# Designing an antibody Fv against AcrR

The target is the HTH-type transcriptional regulator AcrR from Actinomycetes: MPRNRQQIPKAEREAALVDHAWELFATRGYKGTSLAEVGRAAGVAANAVRWYFPTKDDLFAAALDHYVTQVRERIEADEELAGDPQRELVALLLDMEPYRGLHREAYERIGDSEALAGTYGQIQEWLEGRLLAAITGELPADADVGLIADTAHVLFEGLLVSVRRLDRPTAEVVQLLTEALTAAAAARCGAGG

The starting Fv, numbered sequentially along its heavy (H:) and light (L:) chains: VH: QVQLVQSGAEVKKPGASVKVSCKASGYLIDNLVVHWVRQAPGQRLEWMGWIIIKSGYLKYSQKFQGRVTITRDTSASTAYMELSSLRSEDTAVYYCAGSFYYPRLSYYFYYWGQGTLVTVSS VL: DIQMTQSPSTLSASVGDRVTITCRASQSDDIILAWYQQKPGKAPKLLIYDASTLYSGVPSRFSGSGSGTEFTLTISSLQPDDFATYYCQQKEESKFTFGQGTKVEIK

Folding the sequences together gives this model.
């Protein structure tokens, strides 16, 4: 069934719930936020919130998706970043850094929520796509781009959820990642080749 | 419309493994969650797990944890379910079923494969 | 342990009859309920989702209602195509659970 017609008539109230939810999740975390609190902030009863978002995980996934989509759209529209996929992916990682604790909470719940799994799958796909775009011209023709993307995925997850604080700029860490993946791809094709 | 097409029926001996495929095609398959659900003769439907083909995120039912492996081939838009250490009680029709990972849409099985009969006999 | 209980297990009815099937969910807080129809040798088909919303293409003689832990599927005037087994289904956290089914047979 097409989704376009289903979404538009309810968009204002749903969007308001998502906006208030993001503010609360961003400041209080997952555990510190309830559907009832979001309802009160948006001027609706908890039962009405559950009509749109049956579970807190549904609302959490919607809030994260909304936040990340807005950031990605700003990045893609930024003329200073245009045509530079590596700088684009670094920009997203930097915007997400203040919410690392929230991302940890979300990752702990991915197995319990298909919506959270979908949201983070899209985030990872976008980051991986920017990484591959940044290095594809430097890769051997027979490089295993699937393995490179899988490896980058693991490292991006680490950056999103790490408790350890690094006194290194995110751009420097990403630059080393691209250099290491390019070098490893070249070595593996030559050695196996 | 999403379509789910499964591999054919199989006969196995106790202790063997079986791997059933489910190929997805159609509109919105990038947002699809593929579930595995089985039905023994005369019994209720029993959920086994889910996978999002594109990302590889998955979850197993606790009952099947350790015996089931759900995998995917992203380029073929195909999910696989492998059940090991088969017993006669595993004789069932195995279905793949499709939902979407959006809120409100992720709870219901909108599309169903035709089913794959797996018979375990000694 | 979470269980879905349907009643009756088997129901004999004639064409034109009003048929009601009941499903009891184990918990009242997170009710995500659907109804499916299954004919012999065929995959299930979604009829009702979100307790009361008809899926696209489902005849209006089917309706769902209920709240809390008790839900019903009603067929207002049974047709020959409606002799089948009906299942309810819920999701609670990470787990999908089906009822044991209600077989609707010709009287």
């Amino acid at each position: 069934m097409p989704r376009n017609r289903q979404q538009i008539p309810k968009a204002e109230r749903e969007a308001a719930l998502v906006d208030h939810a993001w503010e609360l999740f961003a400041t209080r975390g997952y555990k510190g936020t309830s559907l009832a609190e979001v309802g009160r902030a948006a001027g609706v009863a908890a039962n009405a919130v559950r009509w749109y978002f049956p579970t807190k995980d549904d609302l959490f996934a919607a809030a994260l998706d909304h936040y990340v989509t807005q950031v990605r759209e700003r990045i893609e529209a930024d003329e200073e970043l245009a045509g530079d996929p590596q700088r684009e992916l670094v920009a997203l990682l930097l915007d997400m850094e203040p919410y690392r604790g929230l991302h940890r909470e979300a990752y702990e719940r991915i197995g319990d929520s298909e919506a959270l799994a979908g949201t983070y799958g899209q985030i990872q796909e976008w980051l991986e796509g920017r990484l591959l775009a940044a290095i594809t011209g430097e890769l051997p023709a027979d490089a295993d781009v699937g393995l490179i993307a899988d490896t980058a995925h693991v490292l991006f997850e680490g950056l999103l959820v790490s408790v350890r604080r690094l006194d290194r700029p995110t751009a420097e860490v990403v630059q080393l990642l691209t250099e290491a993946l390019t070098a490893a791809a070249a070595a593996r094709c030559g050695a196996g080749g | 419309q999403v379509q789910l097409v499964q591999s054919g029926a199989e006969v196995k001996k106790p202790g063997a493994s079986v791997k059933v495929s489910c190929k997805a095609s159609g509109y919105l398959i990038d947002n699809l969650v593929v579930h595995w659900v089985r039905q023994a003769p005369g019994q209720r439907l029993e959920w086994m797990g889910w996978i999002i083909i594109k990302s590889g995120y998955l979850k197993y039912s606790q009952k099947f944890q350790g015996r089931v492996t759900i995998t995917r081939d992203t380029s073929a838009s195909t999910a696989y379910m492998e059940l090991s250490s088969l017993r006669s009680e595993d004789t069932a029709v195995y279905y793949c079923a499709g939902s979407f990972y959006y809120p409100r849409l992720s709870y219901y099985f909108y599309y169903w494969g035709q089913g794959t009969l797996v018979t375990v006999s000694s | 342990d979470i269980q879905m209980t349907q009643s009756p297990s088997t129901l004999s009815a004639s064409v034109g009859d009003r048929v009601t099937i009941t499903c009891r969910a184990s918990q009242s807080d997170d009710i995500i309920l659907a109804w499916y129809q299954q004919k012999p040798g065929k995959a299930p088909k979604l009829l009702i989702y979100d307790a009361s919303t008809l899926y696209s293409g489902v005849p209006s003689r089917f309706s769902g209602s209920g709240s809390g832990t008790e839900f019903t599927l009603t067929i207002s005037s049974l047709q020959p195509d409606d002799f089948a087994t009906y299942y309810c289904q819920q999701k609670e956290e990470s787990k999908f659970t089906f009822g044991q089914g209600t077989k609707v047979e010709i009287k």

All structures and outcomes here are computed, so designs are compared by prediction rather than by experiment.

## CDR-L3 at E114

The first substitution is L:F96->Y, at a position whose contacts are unknown because the starting Fv has no reliable pose. The variant is predicted to bind far better and becomes the working design. L:Y96 rests against and hydrogen bonds to E114 (unprefixed residues are the target's). The added hydroxyl probably anchors the loop to this carboxylate.

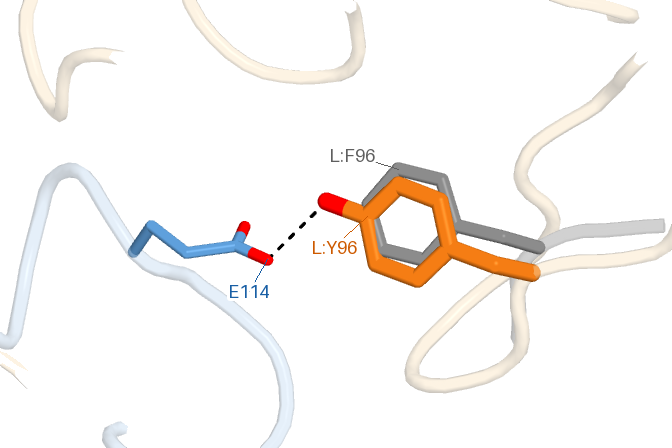
L:F96->Y beside E114, with the old side chain gray, the new one orange and the target blue. In every panel, a dashed line is a polar contact in that particular model; the text counts only contacts that most of the models share.

## CDR-H2 and the surrounding loops

In H:I52->V + H:K54->G + H:Y57->K, three CDR-H2 residues change. H:I52 lies against A117, and H:K54 forms a salt bridge with E125. H:Y57 hydrogen bonds to Y107 and E157 while packing against Y107, I110, A117, Y120 and G121. This variant ranks far lower and has no dependable pose. Losing the tyrosine's broad contact is a plausible cause, though the substitutions are not separated.

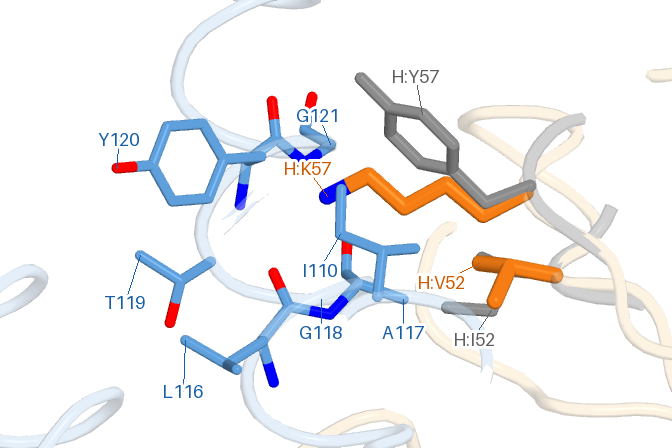
H:Y57->K and H:I52->V near I110, A117 and Y120, overlaid on the earlier design's pose.

H:W50->T replaces a CDR-H2 tryptophan that covers G111, E114 and A117 and hydrogen bonds to E114. The substitution is predicted to diminish binding greatly, and the pose becomes uncertain. Threonine is probably too small to span this surface.

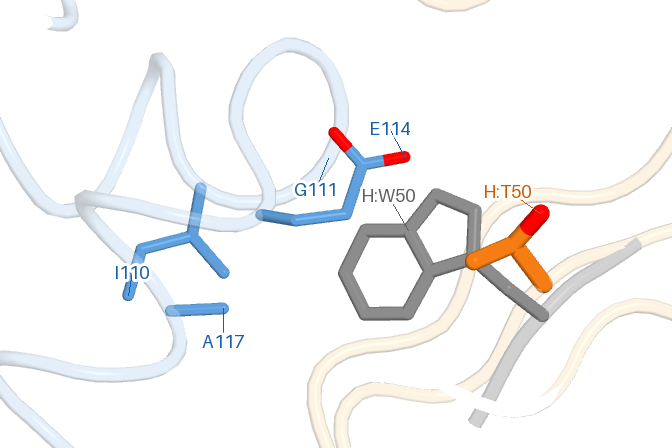
H:W50->T near G111, E114 and A117, overlaid on the earlier design's pose.

L:D30->N + L:Y96->I alters a CDR-L1 salt bridge to R50 and the tyrosine at E114. The result is a much poorer predicted binder, with no trustworthy placement. Isoleucine, like the original phenylalanine, cannot hydrogen bond to E114, although losing the aspartate's charge may also matter.

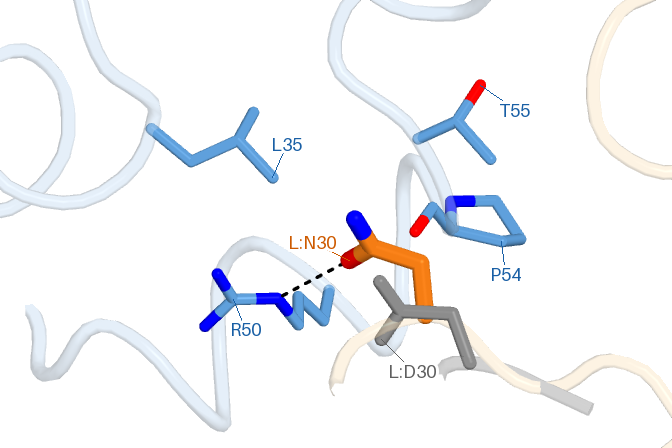
L:D30->N near R50, P54 and T55.

H:W50->F puts a smaller aromatic ring in place of the tryptophan over G111, E114 and A117. It ranks far worse, again without a settled pose. Aromatic character alone seems insufficient: the site probably needs the indole's breadth, its NH donor, or both.

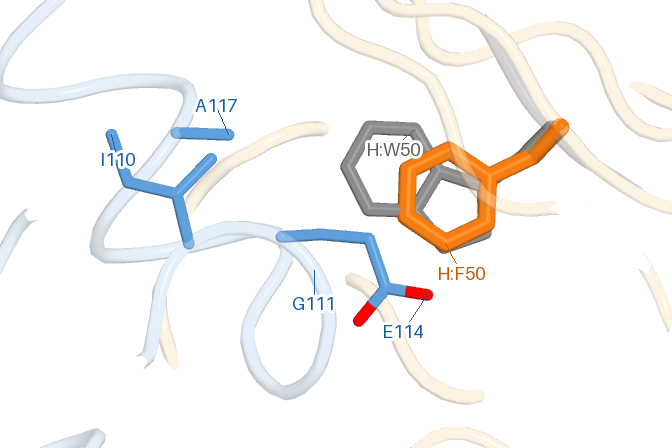
H:W50->F near G111, E114 and A117, overlaid on the earlier design's pose.

H:I52->V + H:K54->G + H:R104->P changes the residues at A117 and E125 along with a CDR-H3 arginine. That arginine lies against W51, Y52 and P54 and hydrogen bonds to the W51 backbone, but sits near the like-charged K10. The variant is predicted to bind worse. H:V52 only grazes E114 and A117, while H:G54 and H:P104 make no lasting contact. New contacts from H:S55 to G121 and from H:Y101 to A115 apparently fail to compensate in this setting.

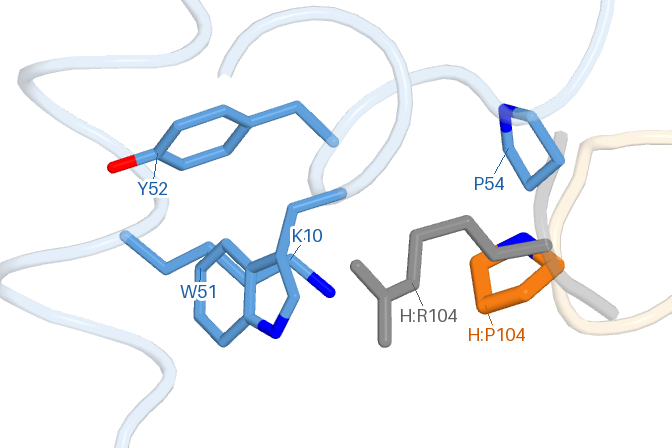
H:R104->P near K10, W51, Y52 and P54.

H:Y57->T changes only the tyrosine that reaches from I110 and Y120 to Y107 and E157. The design ranks much lower and cannot be placed with confidence. Threonine keeps a hydroxyl but, like lysine, lacks the ring, suggesting that both aromatic packing and the hydroxyl's position matter.

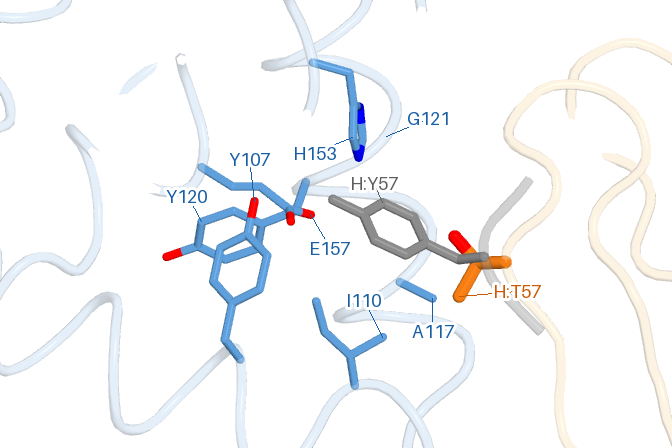
H:Y57->T among Y107, I110, Y120 and E157.

## The surface from D112 to E125

H:Y102->L + L:S94->G pairs a CDR-H3 residue that has no persistent target contact with a CDR-L3 serine resting on D112. This is a better predicted binder and becomes the working design. H:L102 remains out of contact, and L:G94 only brushes D112. Elsewhere, H:K59 gains a salt bridge to D112, while H:L28 and H:L105 reach M1 and P2. The benefit may be indirect, through loop adjustment, and cannot be assigned to either substitution.

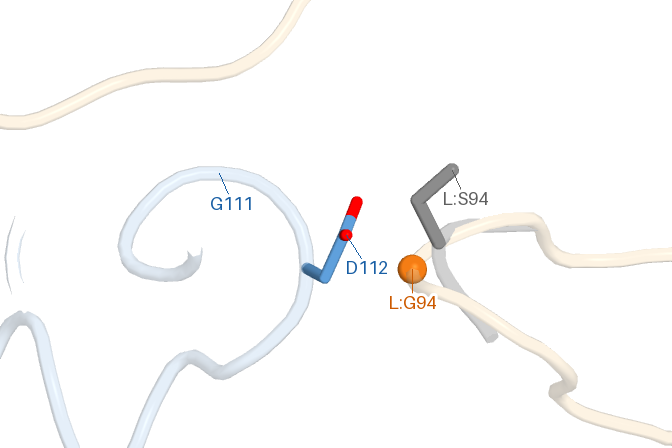
L:S94->G beside G111 and D112.

H:N31->R + H:I52->V changes a CDR-H1 asparagine that makes no regular contact and the isoleucine on A117. The pair ranks lower. H:R31 and H:V52 merely skim Q122 and A117, respectively. The hydrogen bond from H:Y101 to Q122 disappears, as do the M1 and P2 contacts of H:L28 and H:L105, but the contacts do not identify a single cause.

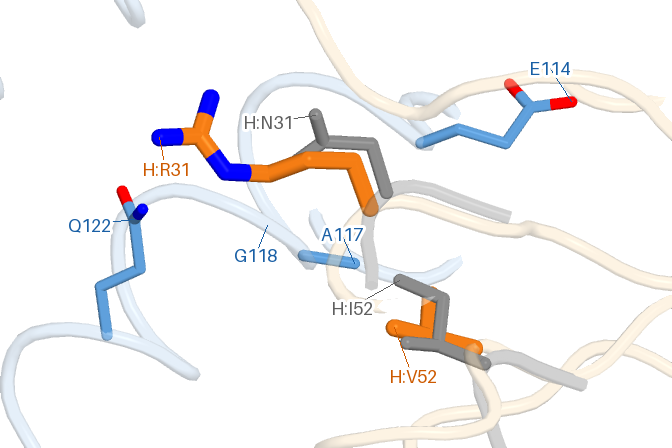
H:I52->V and H:N31->R near A117, G118 and Q122.

H:K59->N + L:D30->G + L:Y96->L replaces the CDR-H2 lysine that touches G111 and pairs with D112, an aspartate now scarcely touching R50, and the tyrosine at E114. The variant is predicted to bind far worse. H:N59 stays against G111 and hydrogen bonds to its backbone, but the salt bridge is gone, and L:G30 and L:L96 have no stable contacts. Removing partners from both D112 and E114 probably explains much of the decline.

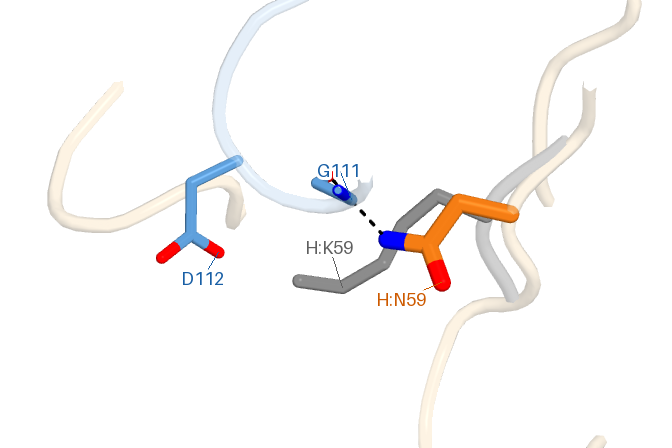
H:K59->N beside G111 and D112.

H:I52->V + H:S55->G + L:E93->R changes the isoleucine on A117, a CDR-H2 serine grazing G121 and a CDR-L3 glutamate grazing D112. The combination is predicted to boost binding and is carried forward as the working design. H:V52 keeps the A117 contact, the H:G55 backbone hydrogen bonds to E125, and L:R93 forms a salt bridge with D112. Framework residue H:R72 also pairs with E125, although contacts with M1 and P2 are lost. Better complementarity to the two acidic residues is a likely reason, with the individual contributions unresolved.

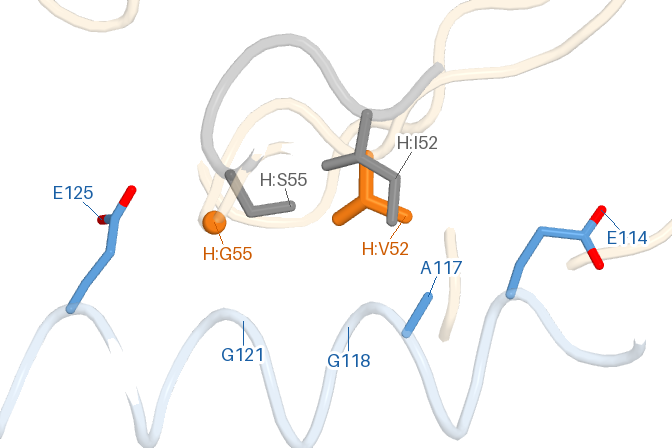
H:I52->V and H:S55->G near A117, G121 and E125.

H:N31->R now appears alone, replacing an asparagine that lightly touches Q122. It ranks about the same and is not kept. The arginine makes only glancing contact with D65 and Q122, so this position seems peripheral. Other changes may offset each other: H:R104 gains a salt bridge to E14, while L:R93 approaches the like-charged R109.

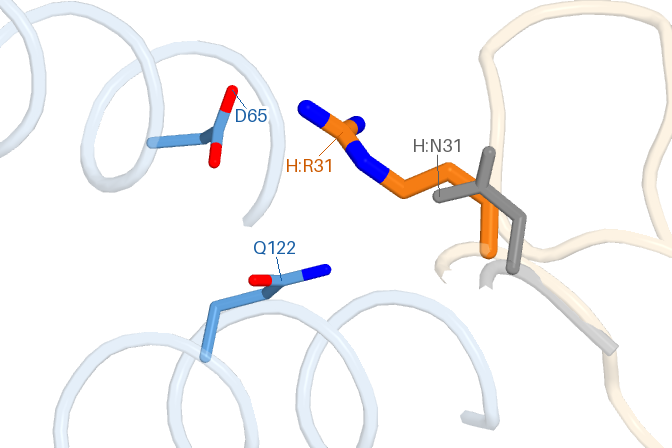
H:N31->R near D65 and Q122.

## The W51 to D58 patch and the E125 edge

In H:Y107->F + L:I31->V + L:D50->M, the CDR-H3 tyrosine packs against P54 and D58 and hydrogen bonds to T55 and D58. The two light-chain residues, in CDR-L1 and CDR-L2, have no consistent contacts. This variant ranks worse. H:F107 preserves the packing but loses both hydrogen bonds, and L:V31 and L:M50 just reach R50 and W51. The missing hydroxyl is a reasonable suspect, but L:R93 also loses its packing on D112, and L:G94 its backbone hydrogen bond there.

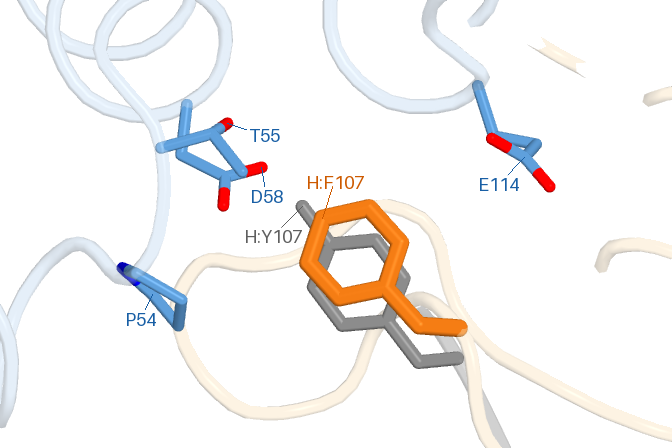
H:Y107->F near P54, T55 and D58.

L:I32->L swaps a CDR-L1 residue at the fringe of P54 and T55 for its isomer. Predicted binding is essentially unchanged, and the working design stays. Leucine makes the same faint contacts, so branching probably matters little here.

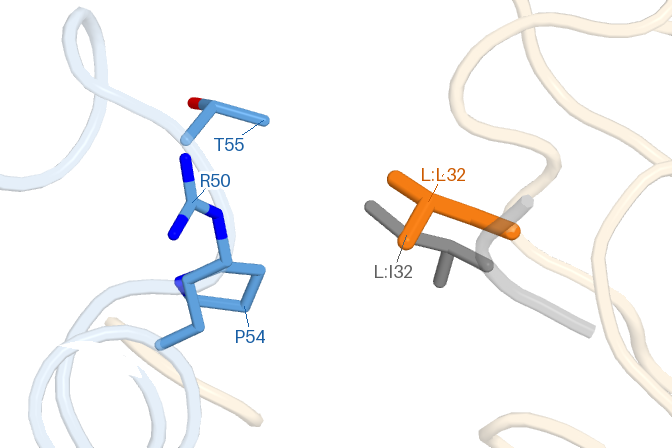
L:I32->L near R50, P54 and T55.

H:K54->G + H:R104->P + L:R93->K replaces a lysine lying on Q122 and E125, the arginine on W51 and Y52, and the arginine paired with D112. The variant ranks level with the working design and is not adopted. H:G54 keeps only marginal contacts, H:P104 has no lasting ones, and L:K93 touches D112 without a salt bridge. The contacts do not explain this tolerance well. The two heavy-chain substitutions may cost less than before because E125 has since gained other partners.

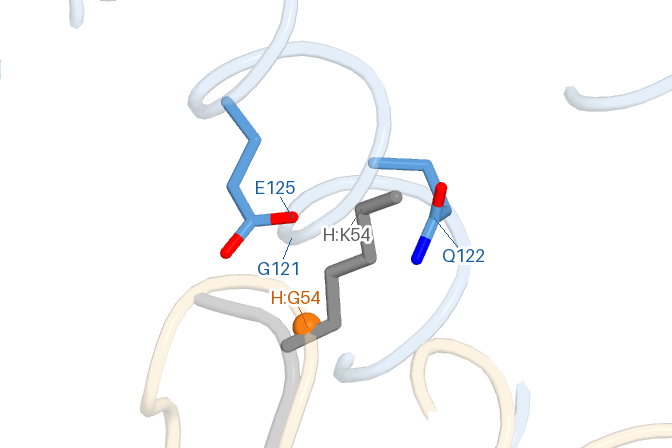
H:K54->G near G121, Q122 and E125.

## What AcrR asks of a binder

The best design overall carries H:I52->V + H:S55->G + H:Y102->L + L:E93->R + L:S94->G + L:F96->Y. It ranks far higher than the start and has a confidently predicted interface.

Its sequence is: VH: QVQLVQSGAEVKKPGASVKVSCKASGYLIDNLVVHWVRQAPGQRLEWMGWIVIKGGYLKYSQKFQGRVTITRDTSASTAYMELSSLRSEDTAVYYCAGSFYLPRLSYYFYYWGQGTLVTVSS VL: DIQMTQSPSTLSASVGDRVTITCRASQSDDIILAWYQQKPGKAPKLLIYDASTLYSGVPSRFSGSGSGTEFTLTISSLQPDDFATYYCQQKERGKYTFGQGTKVEIK

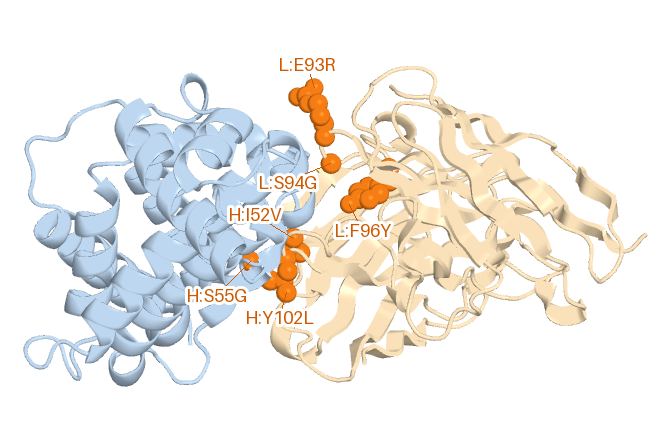
The final complex, with the target pale blue, the binder pale orange and side chains that differ from the start as orange spheres.

The predictions most clearly favor three aromatic residues, each supported by a single substitution. L:Y96 supplies a hydroxyl to E114, H:W50 covers the surface from G111 to A117, and H:Y57 packs around I110 and Y120 while hydrogen bonding to Y107 and E157. Smaller or hydroxyl-free replacements at these sites are best avoided.

With less direct evidence, the predictions favor positive charges and hydrogen bond donors facing the acidic residues: H:K59 and L:R93 at D112, L:K91 at E114, and H:R72 and the H:G55 backbone at E125. They also suggest keeping the H:Y107 hydroxyl at T55 and D58. H:N31 and L:I32 tolerate the replacements tried, while the value of H:K54, H:R104 and the L:R93 salt bridge appears to depend on the rest of the design.